The binding site on this DUF2190 family protein mixes nonpolar side chains and exposed strand backbone with threonines and acidic residues. A binder must cover the nonpolar surface while supplying partners for the polar groups that it removes from water.

Target sequence: MIRTGNEKLDSRTLLLPVASGESITEATMVAIGADGYAVPATAAAGLIVAGVAMEPADNSGGEAGDMQVLVRRGAFVFDNSATVANAVKKTDILKTCYIEDSVTVSMSSTGSSPAGTVLAVDDDGVTVEFNQPTMPATNN

Starting nanobody (VHH) sequence: QLQLVESGGGLVQAGGSMRLSCAASRNIEDLVNGWHRQAPGKQRELVAKIFDGRPSYADSVKGRFTISRDNTKNTVYLQMNSLKVEDTAVYYCAAKLGAFPPAYWGQGTQVTVSS

Here is the predicted structure of the unmutated complex.
Amino acid sequence: MIRTGNEKLDSRTLLLPVASGESITEATMVAIGADGYAVPATAAAGLIVAGVAMEPADNSGGEAGDMQVLVRRGAFVFDNSATVANAVKKTDILKTCYIEDSVTVSMSSTGSSPAGTVLAVDDDGVTVEFNQPTMPATNN
Amino acid sequence: QLQLVESGGGLVQAGGSMRLSCAASRNIEDLVNGWHRQAPGKQRELVAKIFDGRPSYADSVKGRFTISRDNTKNTVYLQMNSLKVEDTAVYYCAAKLGAFPPAYWGQGTQVTVSS
Repeated sequence: MIRTGNEKLDSRTLLLPVASGESITEATMVAIGADGYAVPATAAAGLIVAGVAMEPADNSGGEAGDMQVLVRRGAFVFDNSATVANAVKKTDILKTCYIEDSVTVSMSSTGSSPAGTVLAVDDDGVTVEFNQPTMPATNN
Repeated sequence: QLQLVESGGGLVQAGGSMRLSCAASRNIEDLVNGWHRQAPGKQRELVAKIFDGRPSYADSVKGRFTISRDNTKNTVYLQMNSLKVEDTAVYYCAAKLGAFPPAYWGQGTQVTVSS
């Protein structure tokens, strides 16, 4: 095994096929739709958040899967909702937050999908953990 | 390198309107653009942001302020209507790549709302 500078990062890195007609911007939250293709995270039901795009992927002129997006899981800082009623608060640490847009999270689940677990809230934003797709260690 | 320069601030009477401009030194279409403000003795707060054509606003300004972006001029605007004394602050233009933390900041422009 050749050790690289981002070996731990490779275990949290996904290469996902992009939905037809979608364009994904670097450093934005990426979700998977019901058909299994990557889309920009939006306030829509039925999305599964995959992580953060590490580079752009423009499939705006393509069929589903013509482009792939490099997505990293882990913990990332996102903008907090500017609507006070929806804002993530320090009392929400370890609760699920929801997609507001591809750079913003909120506590409002209305018409949206879970983004991840709140780890911290400060002036710079909300630290959100995208849970690893993990199985118990006793999985066969 | 991205440079941001605010303009359009000044003195205005309560109930008045003002438009701030933020000129960017390069294309900013792929960035999250925002306006923040800092009143004396207070922390800087987000006022409005825009990304991918979708604006969002702090509750305190919703319905009174409008953020917009002209990608052909690399310029972000903040139209401020129905101004209140509480809107008095230094207003800063900011930009960032997606959710990543480094933000580019302008030097700020003073807005003073008199009663």

All structures and effects on binding described here were computed, not measured in a laboratory. Numbering runs sequentially along each chain and follows no antibody scheme.

In the starting model, binder Lys49 and Lys96 formed salt bridges with target Asp79, while binder Val32 and Phe51 rested against target Val103. Ala99, in the third of the nanobody's binding loops (CDR1 to CDR3), shared a backbone hydrogen bond with target Ala27. Each design was made from, and compared with, the best one so far, termed the baseline.

## Design 1: Gly98→Val

Gly98→Val in CDR3 greatly loosened the binder's predicted hold. The glycine had lightly touched target Glu26, Ala27, Thr28 and Val103, whereas the variant could not be placed with confidence. A branched side chain probably lacked room there or disturbed a loop shape that glycine allowed.

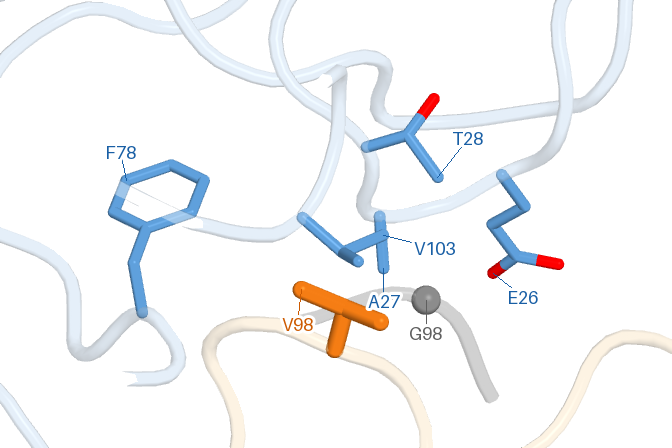
Gly98→Val, with the old side chain in gray, the new one in orange, and target residues including Glu26, Ala27 and Val103 in blue. Each close-up shows one of several predicted models, with close polar atoms joined by dashes; the description keeps to bonds found in a majority of the models.

## Design 2: Ala58→Val

The predicted effect of Ala58→Val in CDR2 was an improvement, and this design became the baseline. Both side chains only grazed target Ala82. Valine offers more nonpolar surface, but the contacts did not explain the gain.

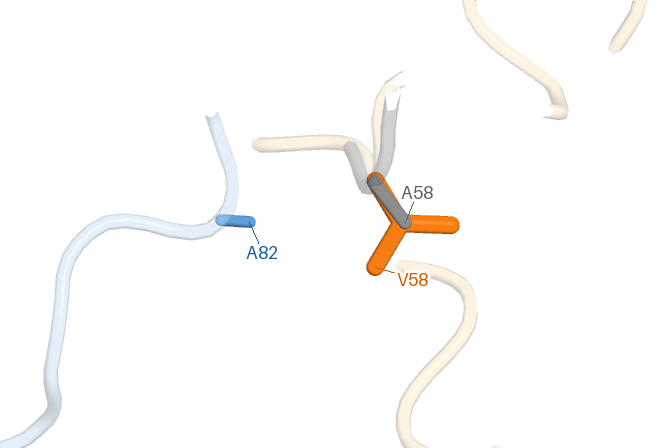
Ala58→Val beside target Ala82.

## Design 3: Tyr57→Phe + Gly98→Met

Tyr57→Phe + Gly98→Met made for a far worse predicted binder. Tyr57 in CDR2 had brushed target Ala82, and Gly98 had lain near target Ala27 and Val103; afterward, no reliable binding arrangement emerged. Crowding at position 98 would agree with design 1, although the two substitutions were not separated.

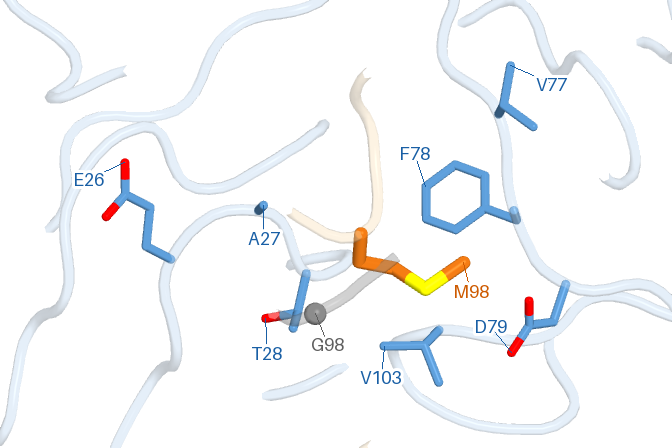
Gly98→Met among target residues including Ala27, Phe78, Asp79 and Val103.

## Design 4: Phe51→Tyr

With Phe51→Tyr in CDR2, computed affinity fell far below the baseline. Phenylalanine had packed against target Thr25, Thr28 and Val103. Tyrosine kept the Thr28 contact and hydrogen-bonded to Thr25, but no longer packed against Val103. The new bond apparently could not compensate for the poorer nonpolar fit.

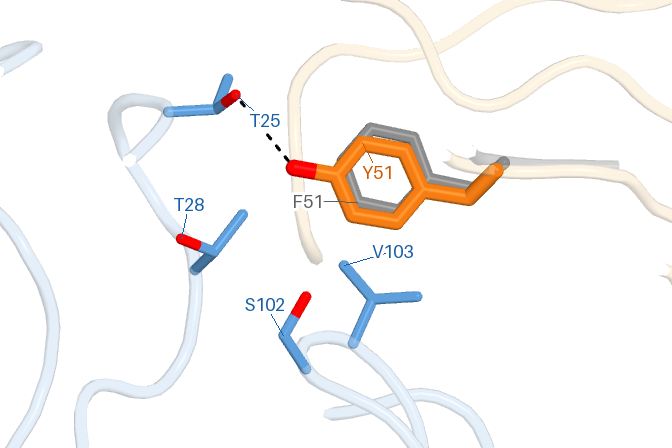
Phe51→Tyr with target Thr25, Thr28, Ser102 and Val103.

## Design 5: Gly98→Tyr

Gly98→Tyr was predicted to be strongly unfavorable. The glycine's glancing contacts with target Glu26, Ala27, Thr28 and Val103 gave way to an uncertain placement of the whole binder. Such light contact evidently did not indicate a cavity that a ring could fill.

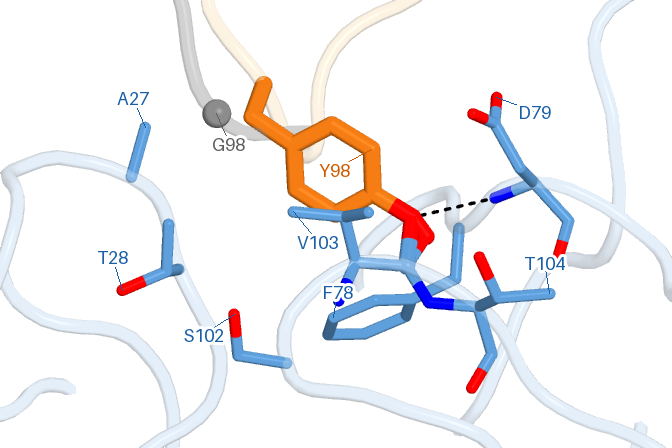
Gly98→Tyr among target residues including Ala27, Phe78, Val103 and Thr104.

## Design 6: Lys49→Asn

Lys49→Asn in CDR2 left the modelled hold much looser. Lysine had formed a salt bridge with target Asp79 and a hydrogen bond with target Thr104, and without it the complex was poorly defined. Asparagine, shorter and uncharged, presumably could not replace these interactions.

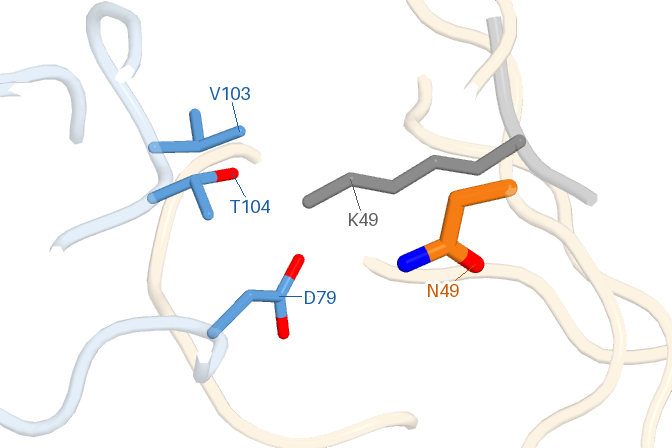
Lys49→Asn with target Asp79, Val103 and Thr104.

## Design 7: Pro55→Thr

Judged against the baseline, the predicted effect of Pro55→Thr in CDR2 was roughly neutral, and it was not kept. Neither residue made persistent contact with the target, and the loop did not appear to depend on proline's rigidity.

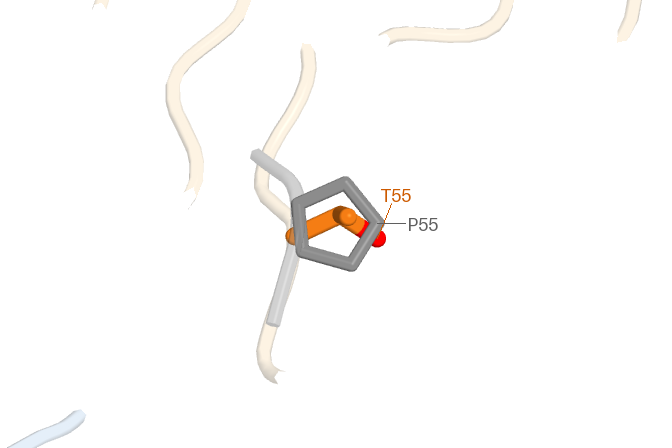
Pro55→Thr, with no target residue close enough to be drawn.

## Design 8: Leu31→Asp + Asn33→Val

Leu31→Asp + Asn33→Val in CDR1 made for a better predicted binder, and both substitutions entered the baseline. Neither position steadily touched the target before or after, but the binder shifted. Its Val32 and Lys49 gained packing against target Asp79, as did its framework Leu46 against target Ala82. Binder Phe51 lost target Thr25, and binder Asp59 lost its contact with target Thr83 and its hydrogen bond to the backbone of target Val84. The benefit therefore seemed indirect and could not be assigned to either substitution alone.

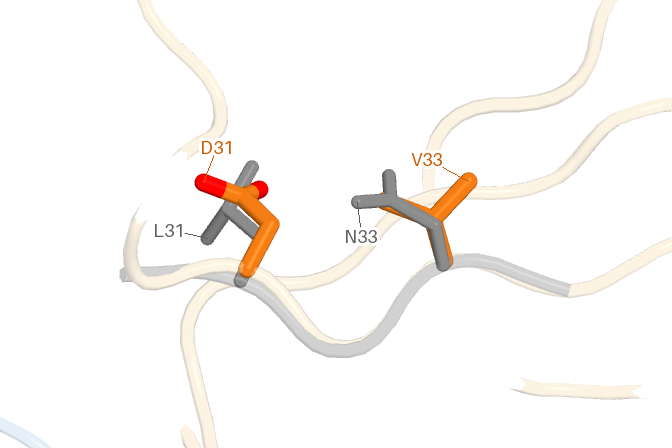
Leu31→Asp + Asn33→Val, with the old binder laid onto the new pose and no target residue near enough to be drawn.

## Design 9: Gly98→Phe

The Gly98→Phe variant had sharply decreased predicted affinity. In the shifted complex, glycine had skimmed target Ala27, Val77 and Val103, but phenylalanine yielded no dependable placement. The shift had apparently opened no room for an aromatic ring.

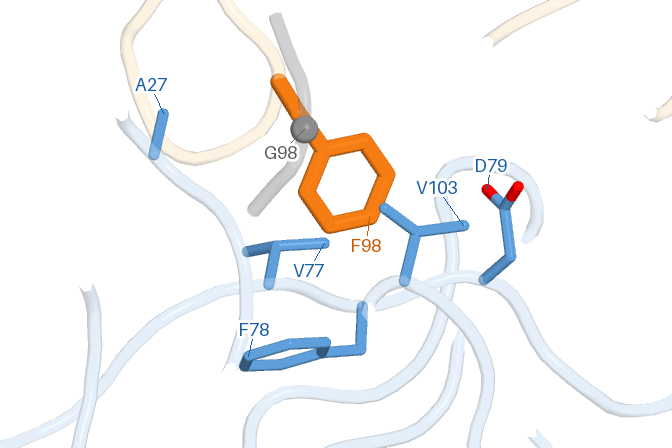
Gly98→Phe with target Ala27, Val77, Phe78, Asp79 and Val103.

## Design 10: Val32→Tyr

Val32→Tyr in CDR1 was computed to be highly unfavorable. Valine had fitted against target Asp79 and Val103, while the tyrosine variant had no well-defined bound position. The much larger side chain may have crowded the region around the Asp79 salt bridges.

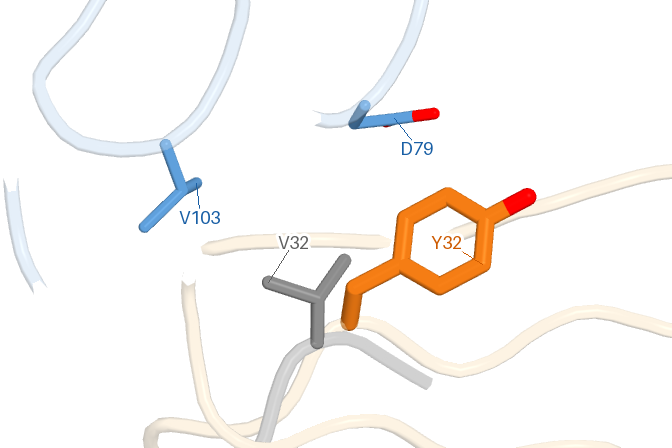
Val32→Tyr beside target Asp79 and Val103.

## Design 11: Tyr57→Lys

Tyr57→Lys loosened the predicted hold on the target. Both residues made only marginal contact with target Ala82, so the contacts left the loss unexplained. Either removal of the ring or addition of a charge could have contributed.

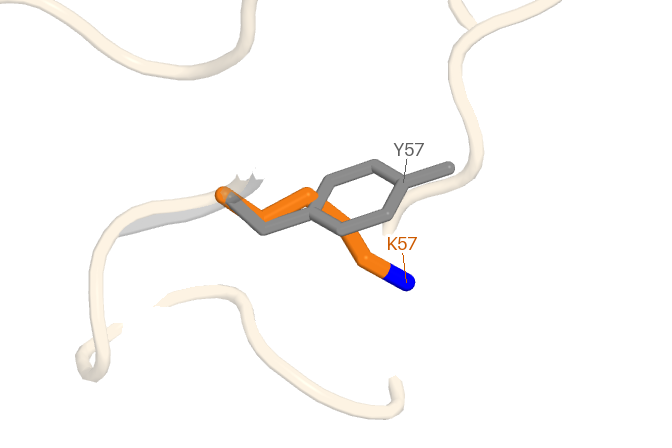
Tyr57→Lys, with no target residue within drawing range.

## Design 12: Val32→Leu

The modelled effect of Val32→Leu was a reduction in binding. Leucine preserved the packing against target Asp79 and Val103, but binder Lys96 lost its salt bridge with Asp79. Together with the larger loss for tyrosine, this suggested that extra bulk at position 32 disturbed the neighboring charge pairing.

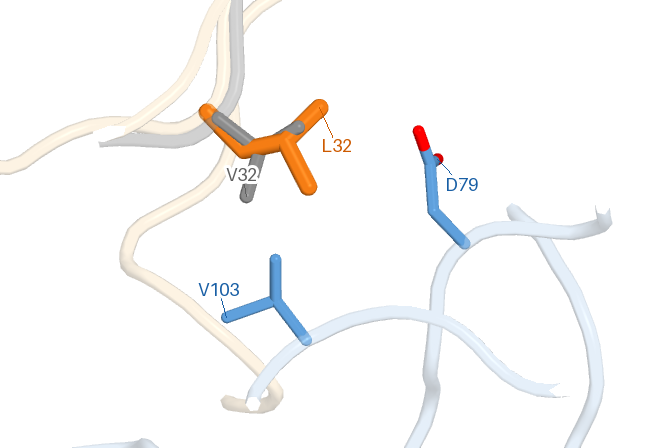
Val32→Leu beside target Asp79 and Val103.

## Design 13: Arg54→Tyr

Arg54→Tyr in CDR2 made for an essentially unchanged predicted binder and was not carried forward. Arginine's faint contact with target Asp101 disappeared, and tyrosine found no lasting partner, while binder Val58 settled against target Ala82. The arginine's charge appeared to contribute little.

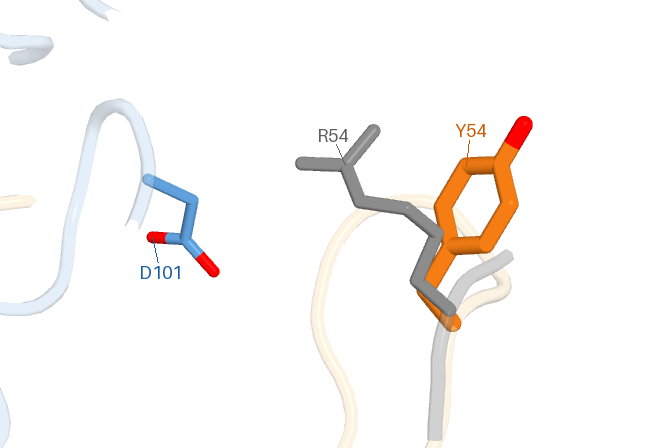
Arg54→Tyr near target Asp101.

## Design 14: Gly98→Leu

With Gly98→Leu, expected affinity dropped far below the baseline. Glycine had lain lightly against target Ala27, Val77 and Val103, and the leucine variant could not be reliably positioned. Even among these nonpolar neighbors, space or backbone geometry seemed to matter more than hydrophobicity.

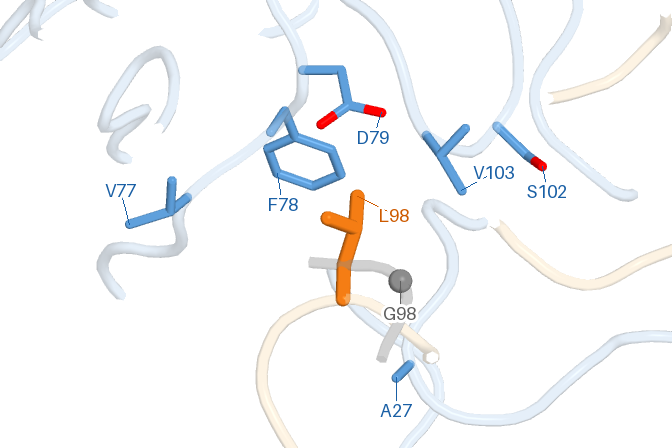
Gly98→Leu among target residues including Ala27, Val77, Phe78 and Val103.

## Design 15: Asp30→Asn

Asp30→Asn in CDR1 was predicted to be favorable and joined the baseline. Both side chains lay against target Thr25, and binder Val58 gained packing against target Ala82. That same gain had brought no clear benefit in design 13. Removing a negative charge facing an acidic site was therefore a plausible, though unproven, explanation.

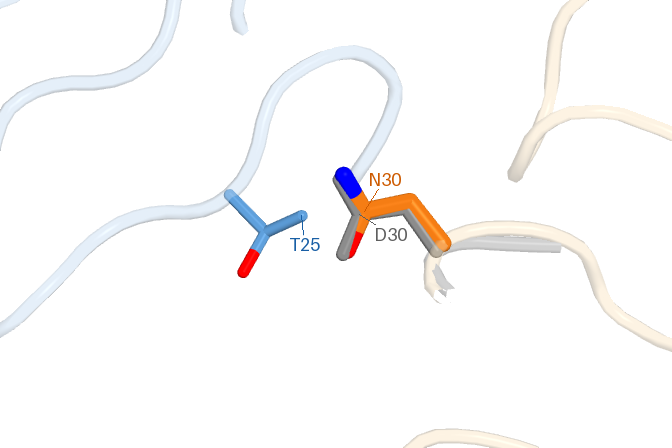
Asp30→Asn beside target Thr25.

## Design 16: Lys96→Arg

Lys96→Arg in CDR3 weakened the computed hold. Lysine had packed against target Val77, hydrogen-bonded to its backbone and formed a salt bridge with target Asp79. Arginine retained all of these, adding packing against target Phe78 and a hydrogen bond to the backbone of target Asp124. The contacts thus did not account for the loss, although accommodating the broader charged group may have carried a cost.

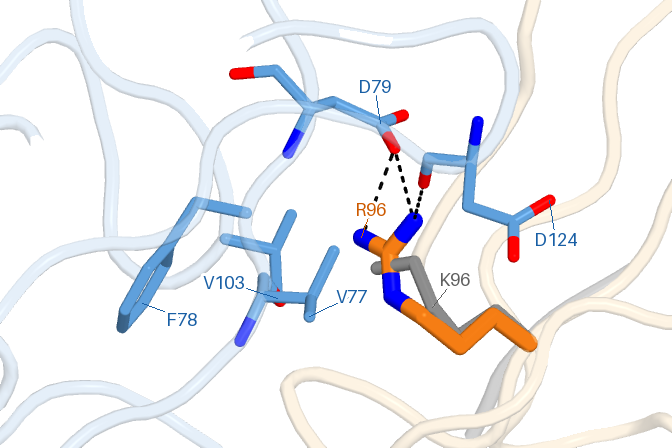
Lys96→Arg with target Val77, Phe78, Asp79, Val103 and Asp124.

## Design 17: Lys96→Arg + Ala103→Ser

The predicted effect of Lys96→Arg + Ala103→Ser was a large reduction in binding. Arginine made the same contacts as in design 16, and binder residue 103, also in CDR3, stayed against target Asp124. Because the pair fared worse than arginine alone, serine appeared to add a penalty in this background, perhaps by partly burying a hydroxyl that formed no hydrogen bond with the target.

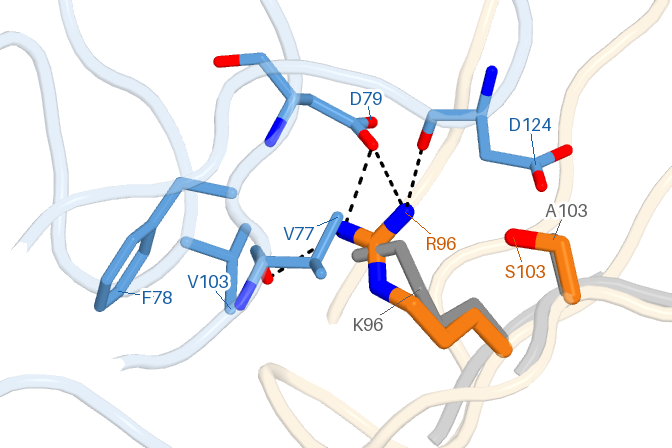
Lys96→Arg + Ala103→Ser with target Val77, Phe78, Asp79, Val103 and Asp124.

## Design 18: Leu97→Lys

Leu97→Lys in CDR3 made for a binder predicted to be about equal to the baseline, and it was not retained. Leucine had grazed target Ala27, whereas lysine lay against target Glu26 and formed a salt bridge with it. The cost of drawing both charges away from water may have offset their attraction.

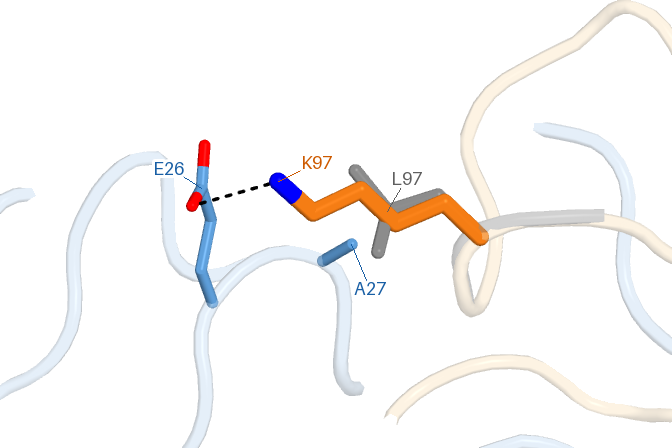
Leu97→Lys near target Glu26 and Ala27.

## Best design and preferences of the site

Design 15 ranked highest, with far better predicted binding than the starting nanobody. It carried Asp30→Asn + Leu31→Asp + Asn33→Val + Ala58→Val, and its interface was modelled with confidence.

Final sequence: QLQLVESGGGLVQAGGSMRLSCAASRNIENDVVGWHRQAPGKQRELVAKIFDGRPSYVDSVKGRFTISRDNTKNTVYLQMNSLKVEDTAVYYCAAKLGAFPPAYWGQGTQVTVSS

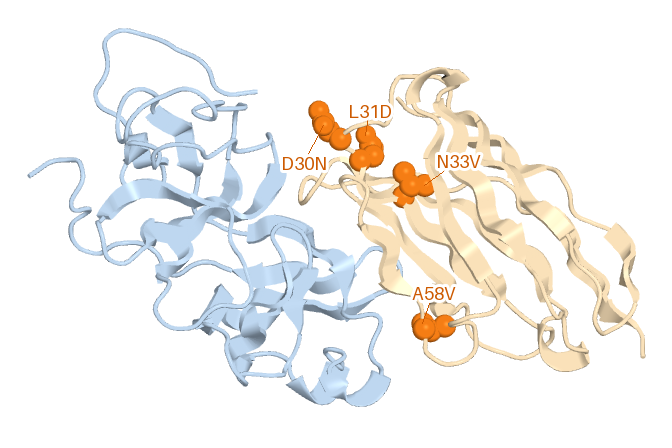
The whole final complex, with the target in pale blue, the binder in pale orange, and side chains that differ from the start as orange spheres.

The predictions favored a CDR3 lying close along the target's strands. Binder Ala99 made backbone hydrogen bonds with target Ala27 and Val77, and binder Phe100 covered target Glu26, Ala27, Val52, Met54 and Phe76. Binder Pro101 met target Val77, while binder Ala103 and framework Trp105 engaged the target's Asp123–Asp124 loop. Of these binder residues, only Ala103 was varied, so the other roles rested on the modelled structure alone.

Around target Asp79 and Val103, the predictions favored lysines at binder positions 49 and 96, a compact valine at 32, a ring without a hydroxyl at 51, and glycine at 98. Toward the edges, they favored valine at 58, neutral asparagine at 30, and Asp31 together with Val33. Binder positions 54, 55 and 97 each tolerated the one substitution tried.

The changes to avoid, according to the predictions, were branched or bulky residues at binder position 98 (alanine and serine were not tried), larger residues at 32, asparagine at 49, tyrosine at 51, lysine at 57, and arginine at 96, especially with serine at 103. Overall, they favored preserving the close central fit and adjusting its surroundings over adding hydrogen bonds or salt bridges.